Target, the peptide methionine sulfoxide reductase MsrB from Synechococcus sp.: MDRTIDDPVEASENDWRSKLTPEQFRITREGGTERAFTGAYWNHKGDGMYRCICCGAELFRSDRKFDSGTGWPSFWEGVNPEAIRTIQDVSHGMVRTEIRCAKCDSHLGHVFQDSPTPTGLRYCVNSASLDFKDKT

Starting design, a 75-residue minibinder: PFFKGKKFSMPFRGREAEAVIIQLDEDEIVVDAYYKGLPVLYMLAPLEYLKQVDEDTLELVFPNGTVFTFKEIKQ

This is the structural model for those sequences.
């Protein structure tokens, strides 16, 4: 059976694999989760923008970040309503709400409705999915 | 594993969550926690950070000094 080279999904994933570290690829493209307290940003206090590590889209502003005690960077709001896509996740017999970059479908983490934040939300994000840019 | 099939009470963000601990592979666990039926935590961690500190009490101890405490809920 001939395999055409005009399959954009497969070509895009090969591009991502060459641009990302194995851990970044595992998390963003394969839906993995980083271990708590191991990422770059769980206790990061810099002032700036958290962008998608894959495509560079702006995802979260630093002034929406808060300390959740969970070992992942946590945000109560995305940069705008169209930046973050949500999907029901039923893995392991549990129902959670997965979040992804709306532009490139990068896996980001999960969002919970358990926090006394201005939105009532806690976006729990893998640091490996993010690239922080200082506001300088 | 020693924690399989057990439920735990875990202090979390000012509340007592109900948690289970699931072994994902030979060296990783997940803490899966709920409060009043709503999911509040899904945390991956190395199995080696999990210590039994009492007959009914486990601690998950991270290198940065953070500790999550689990008290077995017995029927």
């Amino acid at each position: 059976m001939d395999r055409t080279i005009d399959d954009p999904v497969e070509a895009s994933e090969n591009d991502w694999r060459s641009k990302l570290t194995p851990e970044q690829f595992r998390i963003t493209r394969e839906g993995g989760t980083e271990r708590a307290f191991t990422g770059a940003y769980w206790n990061h206090k810099g002032d700036g923008m958290y962008r998608c590590i894959c495509c560079g889209a702006e995802l979260f502003r630093s002034d929406r970040k808060f300390d959740s005690g969970t070992g992942w960077p946590s945000f109560w709001e995305g940069v705008n309503p169209e930046a973050i896509r949500t999907i029901q996740d039923v893995s392991h017999g549990m129902v959670r709400t997965e979040i992804r970059c709306a532009k490139c479908d990068s896996h980001l983490g999960h969002v919970f409705q358990d926090s006394p934040t201005p939105t009532g939300l806690r976006y729990c994000v893998n640091s490996a999915s993010l690239d922080f840019k200082d506001k300088t | 594993p020693f924690f399989k099939g057990k439920k735990f009470s875990m202090p979390f963000r000012g509340r007592e969550a109900e948690a289970v601990i699931i072994q994902l592979d030979e060296d990783e666990i997940v803490v899966d926690a709920y409060y009043k039926g709503l999911p509040v935590l899904y945390m991956l961690a190395p199995l080696e950070y999990l210590k039994q500190v009492d007959e009914d009490t486990l601690e998950l101890v991270f290198p940065n000094g953070t500790v999550f405490t689990f008290k077995e809920i017995k029927q």

The binder's fourth strand ran through the middle of the site, meeting target Thr70, Trp72, His92, Met94 and Arg96. Binder Phe12 and Arg13 faced a flank that included target Ser68, Thr70, Ser115 and Arg122. Elsewhere, binder Phe62, Thr66 and Phe68 gathered around target Phe37, and binder Glu28 paired with target Arg35. Below, residues belong to the binder unless marked as the target's.

All structures and binding outcomes here were computed, and none was measured.

## Round 1: Val40Gln

Applied to the starting design, Val40Gln was predicted to be neutral for binding. Val40, on the fourth strand, had rested against target Asp114 and hydrogen bonded through its backbone to target Arg122. The glutamine variant could not be placed reliably, so its contacts offered no explanation. The starting design stayed the running best.

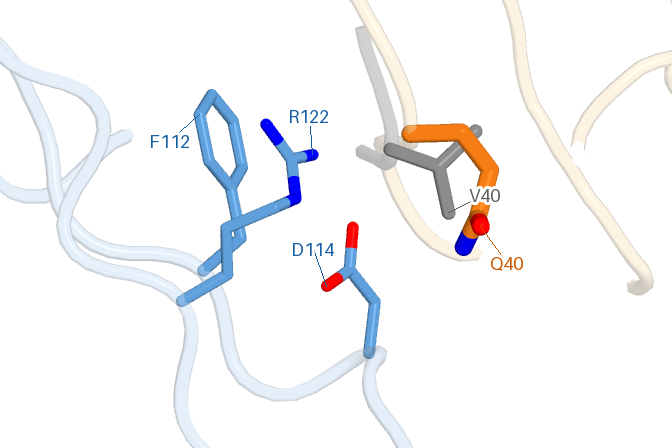
Val40Gln beside target Phe112, Asp114 and Arg122, with the old side chain gray, the new one orange and target residues blue. Each close-up shows one of several predicted models, with close polar atoms joined by dashes; the description keeps to bonds found in a majority of the models.

## Round 2: Pro39Ala and Leu44Pro

The variant with Pro39Ala and Leu44Pro was modelled as a stronger binder than the running best. On the fourth strand, Pro39 had only grazed target Val95, Arg96 and Phe112, whereas alanine settled against that arginine. Pro44 kept leucine's contact with target Thr33 but lost its backbone hydrogen bond to target Ala36. Leu41 also reached target Trp72, and Asn64 reached target Phe37. Relocating the rigid proline may have fitted the strand better to the site, though neither swap was tested alone. Both were kept.

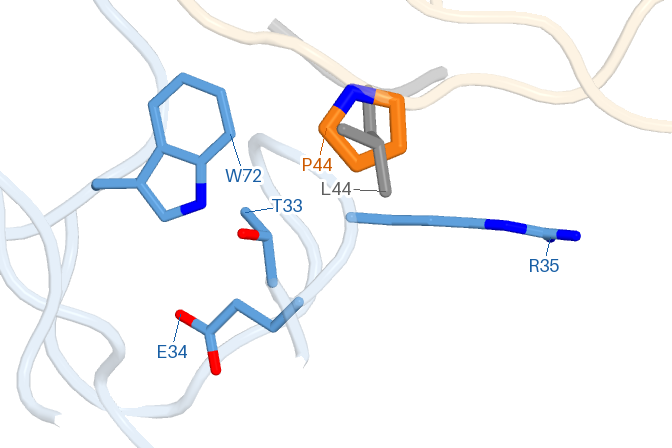
Leu44Pro with target Thr33, Glu34, Arg35 and Trp72.

## Round 3: Ile73Val

Introducing Ile73Val raised predicted binding slightly. Neither side chain at this loop position made lasting contact with the target, so the interface did not explain the gain. Val73 was carried forward.

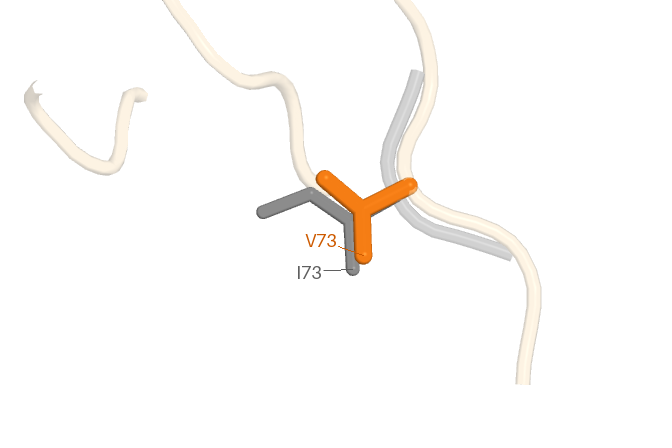
Ile73Val, with no target residue near enough to draw.

## Round 4: Arg13Asn and Ala45Ser

Under Arg13Asn and Ala45Ser, computed affinity went down. From its loop, Arg13 had formed a salt bridge with target Asp114 and hydrogen bonds to target Ser115 and the target Ser68 backbone. The shorter asparagine merely brushed these residues. Position 45, on the fourth strand, had no steady contact either way. New contacts with target His92 and Arg96 apparently did not compensate, and Leu41 left target Trp72. The pair was dropped.

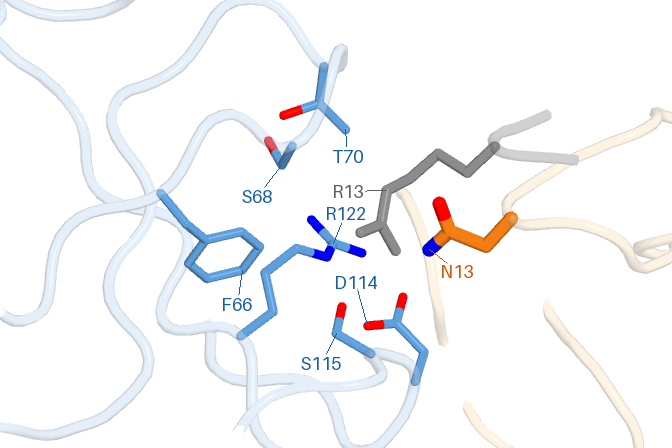
Arg13Asn among target Ser68, Asp114, Ser115 and Arg122.

## Round 5: Tyr34Arg

In predicted binding, the Tyr34Arg variant was essentially unchanged. On the third strand, arginine lay against target Met94 as tyrosine had, and added a hydrogen bond to the target Gly93 backbone. Ile22 gained target His92 while Leu41 lost target Trp72, so gains and losses may have cancelled. Tyr34 stayed.

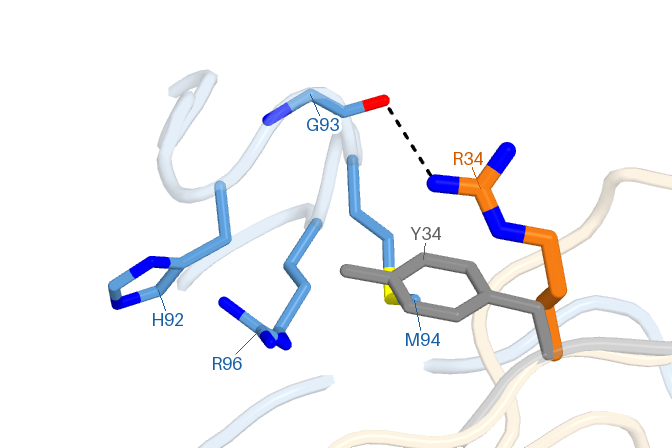
Tyr34Arg near target His92, Gly93, Met94 and Arg96.

## Round 6: Positions 12, 22, 66 and 68

Computationally, the binder carrying Phe12His, Ile22Ala, Thr66Ile and Phe68Asn bound far less favorably than the running best. Phe12 had covered target Thr70, which histidine hardly reached. Ile66 still met target Phe37, but Asn68 lost phenylalanine's light touch there, and Asn64 also came away. Position 22 stayed off the target. Arg13's salt bridge and Leu41's contact with target Trp72 disappeared. Replacing the phenylalanines with polar residues plausibly cost hydrophobic packing, although no swap was isolated. None was kept.

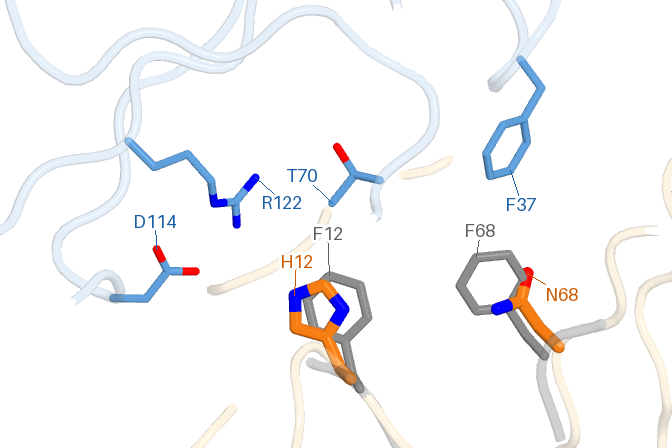
Phe12His and Phe68Asn with target Phe37, Thr70, Asp114 and Arg122.

## Round 7: Ala39Phe

Ala39Phe was predicted to be detrimental to binding. The ring retained alanine's contacts with target Arg96 and Phe112 and added target His110. However, Tyr42 shifted from target Arg96 to target His110, and Leu41 lost target Trp72. The extra bulk seemed to disturb its neighbors along the strand, and Ala39 remained.

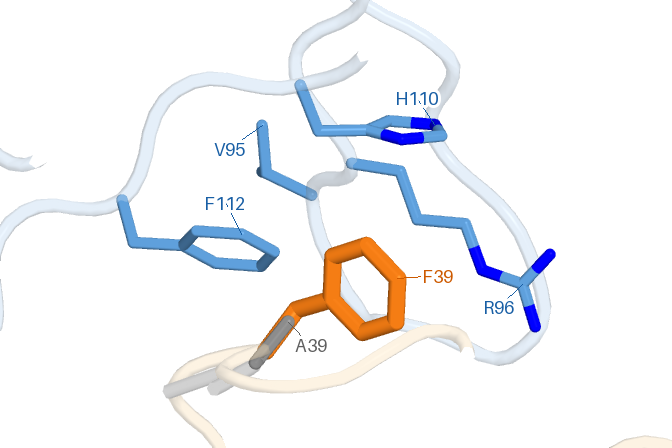
Ala39Phe against target Val95, Arg96, His110 and Phe112.

## Round 8: Pro44Thr and Phe68Leu

The variant with Pro44Thr and Phe68Leu was modelled as a much weaker binder than the running best. Pro44 had sat against target Thr33, while Phe68, on the seventh strand, had skimmed target Phe37. No dependable binding arrangement emerged, so the loss could not be traced to particular contacts. Both swaps were discarded.

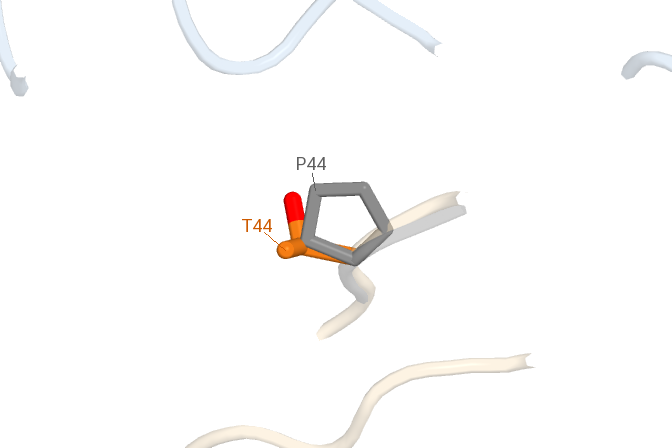
Pro44Thr, with the old binder overlaid on the new pose and no target residue close enough to show.

## Round 9: Positions 13, 34, 39 and 42

Introducing Arg13Lys, Tyr34Arg, Ala39Ser and Tyr42Asn sharply lowered expected binding. The swaps altered the partner of target Asp114 and Ser115, along with side chains that had leaned on target Met94, Arg96 and Phe112. The new complex was too uncertain to interpret. Tyr34Arg alone had been neutral, which pointed to the other swaps or their combination. The running best stood.

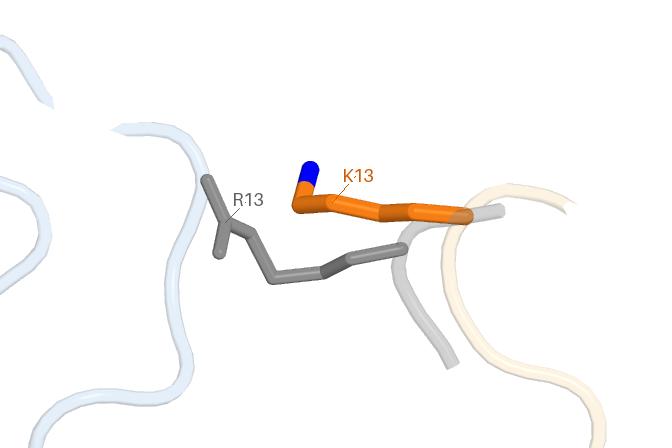
Arg13Lys, with the old binder superimposed on the new pose and no target residue within drawing range.

## Round 10: Pro44Asn

Under Pro44Asn, predicted affinity fell steeply. Proline had packed against target Thr33, and the asparagine variant found no convincing placement. This single swap showed that position 44 mattered. Leucine and proline had both supported a defined interface, while the threonine and asparagine variants had not, suggesting a preference for a nonpolar side chain. Pro44 was retained.

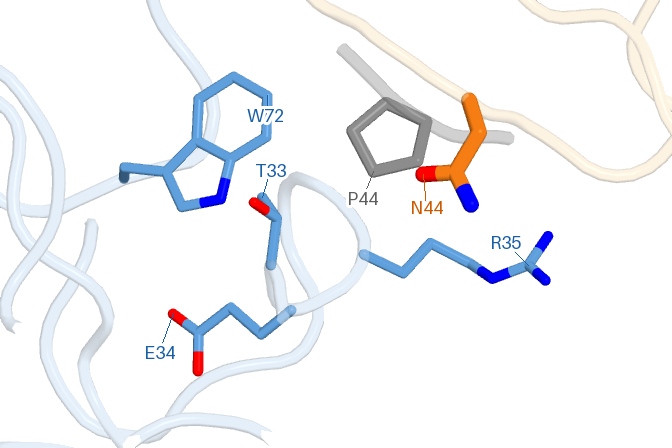
Pro44Asn beside target Thr33, Glu34, Arg35 and Trp72.

## Round 11: Arg13Gly and Tyr34Arg

With Arg13Gly and Tyr34Arg, modelled binding was severely impaired. Glycine had no side chain to offer target Ser68, Asp114 or Ser115, and may also have loosened the loop. The earlier neutral result for Tyr34Arg made glycine the likelier cause, but the binder's placement was too doubtful to confirm this. Neither swap was kept.

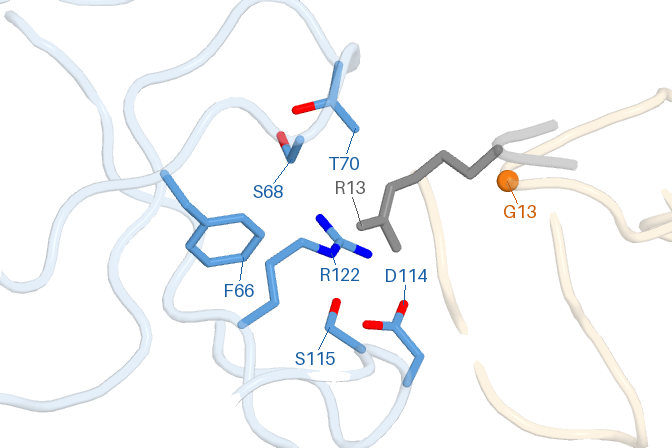
Arg13Gly with target Ser68, Asp114, Ser115 and Arg122.

## Round 12: Arg13Asn and Asp32Asn

Computationally, the binder carrying Arg13Asn and Asp32Asn bound more favorably than the running best. Asn13 hydrogen bonded to target Ser115 and the target Asp114 backbone, giving up arginine's salt bridge but also removing a positive charge near target Arg122. On the third strand, position 32 traded a salt bridge with target Arg96 for packing against target Met94. Tyr42 gained contact with target Met94 and a hydrogen bond to target His92, though Leu41 left target Trp72.

Arg13Asn had been part of a losing pair in round 4, so its value probably depended on the accompanying swap. Both asparagines entered the running best.

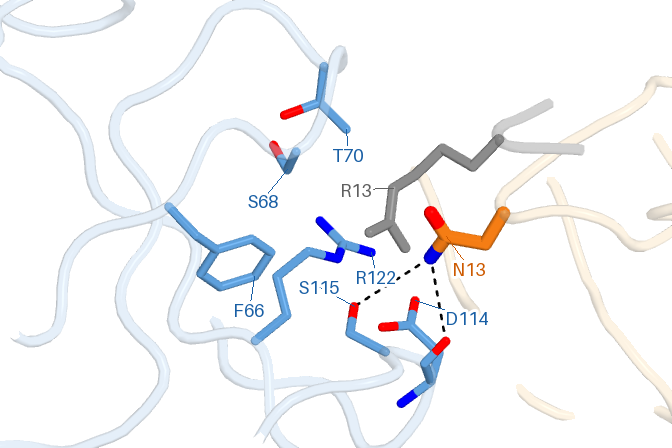
Arg13Asn facing target Ser68, Asp114, Ser115 and Arg122.

## Round 13: Pro1Met and Ala45Ser

Together, Pro1Met and Ala45Ser were predicted to be slightly detrimental to binding. Neither position engaged the target steadily, so any effect was presumably indirect. Met43 gained target Ala36, while Asn13 lost its bond to the target Asp114 backbone and Ala39 slipped off target Met94. The pair was set aside.

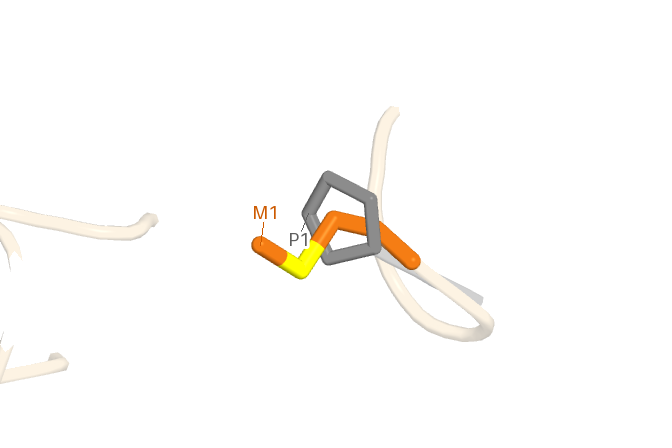
Pro1Met, with no target residue close enough to appear.

## Round 14: Positions 15, 45, 49 and 55

The variant with Arg15Lys, Ala45Ser, Tyr49Glu and Glu55Asp was modelled as a slightly stronger binder. Loop residue Tyr49 had made no steady contact, but glutamate formed a salt bridge with target Arg35, which Glu28 released. Pro63 also packed against that arginine, and Ser45 grazed it. Lys15 lost a faint contact with target Asp114, position 55 remained uninvolved, and Phe12 moved from target Thr70 to target Asp114. The new charge pair was a plausible contributor, though not isolated here. All four swaps were carried forward.

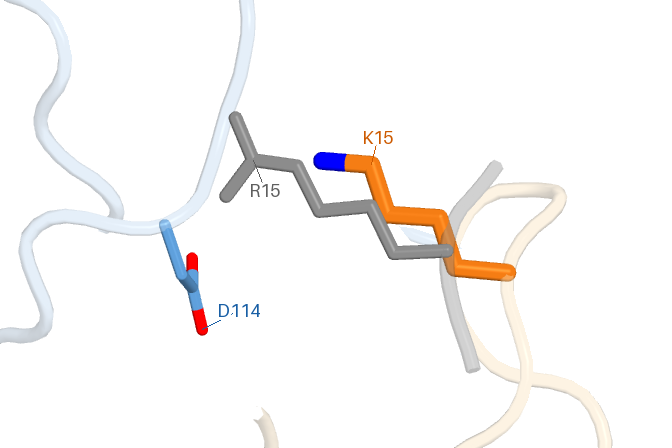
Arg15Lys near target Asp114.

## Round 15: Ala39Pro and Glu49Tyr

Introducing Ala39Pro and Glu49Tyr greatly lowered predicted binding. Both restored starting residues. Tyrosine lay against target Arg35 without complementing its charge, and Glu28 resumed that salt bridge. Pro39 kept target Met94 and added target Arg96, but Leu41 lost target Thr70 and Tyr42 lost its hydrogen bond to target His92. A distorted strand and the missing glutamate may both have contributed. Neither reversion was kept.

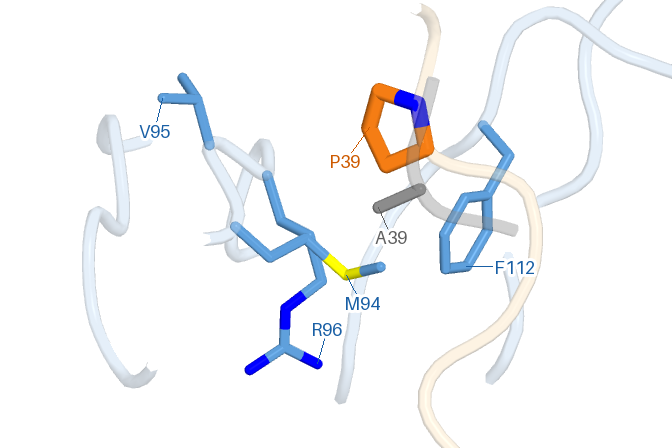
Ala39Pro with target Met94, Val95, Arg96 and Phe112.

## Round 16: Glu49Phe

Under Glu49Phe, computed affinity went down. The salt bridge to target Arg35 vanished, and phenylalanine found no lasting contact in its place. Asn32 lost a hydrogen bond to the target His92 backbone and Pro44 left target Thr33, while Phe12 and Asn13 picked up contacts. This lone swap supported the value of a negative charge opposite target Arg35. Glu49 stayed.

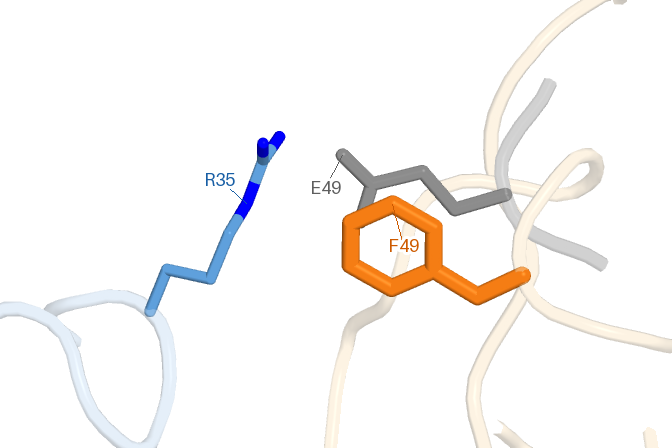
Glu49Phe beside target Arg35.

## Round 17: Positions 34, 38, 39 and 49

With Tyr34Lys, Leu38Lys, Ala39Val and Glu49Tyr, predicted binding was heavily impaired. Position 34 and Asn32 both came off target Met94, although Val39 kept that contact and added target Arg96. Lys38 only brushed target Gln113, and Tyr49 scarcely reached target Arg35. Losing the salt bridge and some cover over the methionine probably mattered, but their shares could not be separated. All four were dropped.

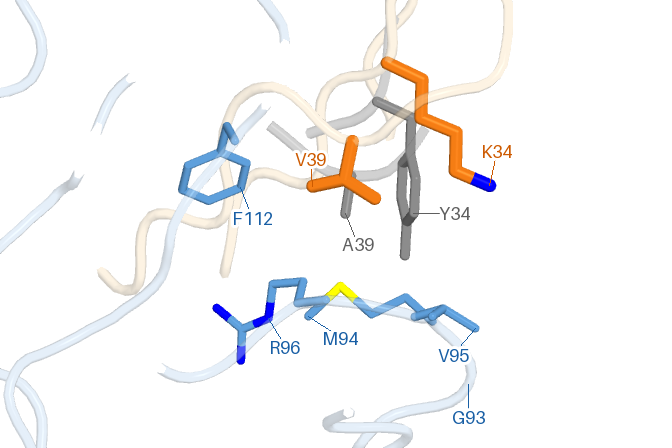
Ala39Val and Tyr34Lys around target Gly93, Met94, Val95, Arg96 and Phe112.

## Round 18: Positions 13, 61, 63 and 66

Computationally, the binder carrying Asn13Lys, Val61Ser, Pro63Tyr and Thr66Val bound far less favorably than the running best. Lys13 bonded to the backbone of target Ser68 instead of target Asp114, and returned a positive charge near target Arg122. Tyr63 lost proline's packing against target Arg35, whereas positions 61 and 66 kept their contacts. Glu49's salt bridge and Tyr42's bond to target His92 also broke. The damage appeared spread across the interface, and the running best stood.

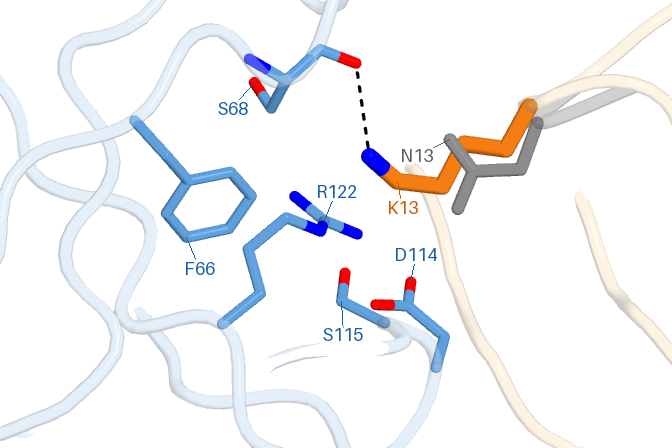
Asn13Lys among target Ser68, Asp114, Ser115 and Arg122.

## Round 19: Val30Ala

Val30Ala was predicted to be beneficial for binding. Neither residue at this third-strand position held a contact with the target, but Leu41 regained target Trp72. The smaller side chain may have let the fourth strand settle closer. The swap was kept.

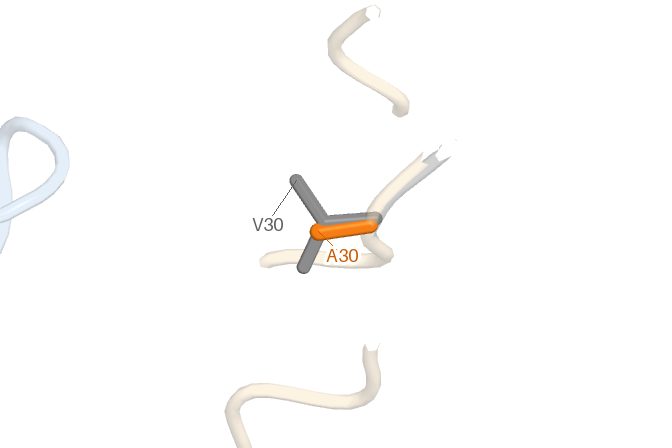
Val30Ala, with no target residue near enough to show.

## The resulting design

The overall best came from round 19: PFFKGKKFSMPFNGKEAEAVIIQLDEDEIAVNAYYKGLAVLYMPSPLEELKQVDDDTLELVFPNGTVFTFKEVKQ

It carried Arg13Asn, Arg15Lys, Val30Ala, Asp32Asn, Pro39Ala, Leu44Pro, Ala45Ser, Tyr49Glu, Glu55Asp and Ile73Val. It was predicted to bind far better than the start, with a confidently modelled interface.

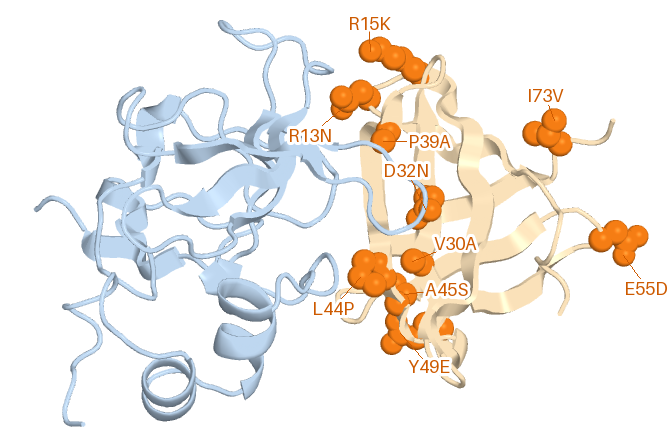
The final complex, with the target pale blue, the binder pale orange and side chains that differ from the start as orange spheres.

## What this target wants

The predictions favored a closely fitted fourth strand, with hydrophobic Leu41 and Met43 against target Trp72, the Val40 backbone bonded to target Arg122, and Tyr42 bonded to target His92 while packing against target Met94 and Arg96. They preferred a small alanine at 39, proline at 44 and, away from direct contact, alanine at 30.

Around that strand, they favored acidic Glu49 and compact Pro63 at target Arg35, Tyr34 and Asn32 over target Met94, and aromatic Phe62 and Phe68 beside target Phe37. Position 13 did best as a neutral, hydrogen-bonding asparagine, though that benefit appeared only alongside Asn32.

The clearest things to avoid, from single swaps, were a bulky ring at 39, polar asparagine at 44 and an aromatic replacement for Glu49. Combined swaps also argued, less directly, against glycine or lysine at 13 and polar replacements for Phe12, Tyr42 and Phe68.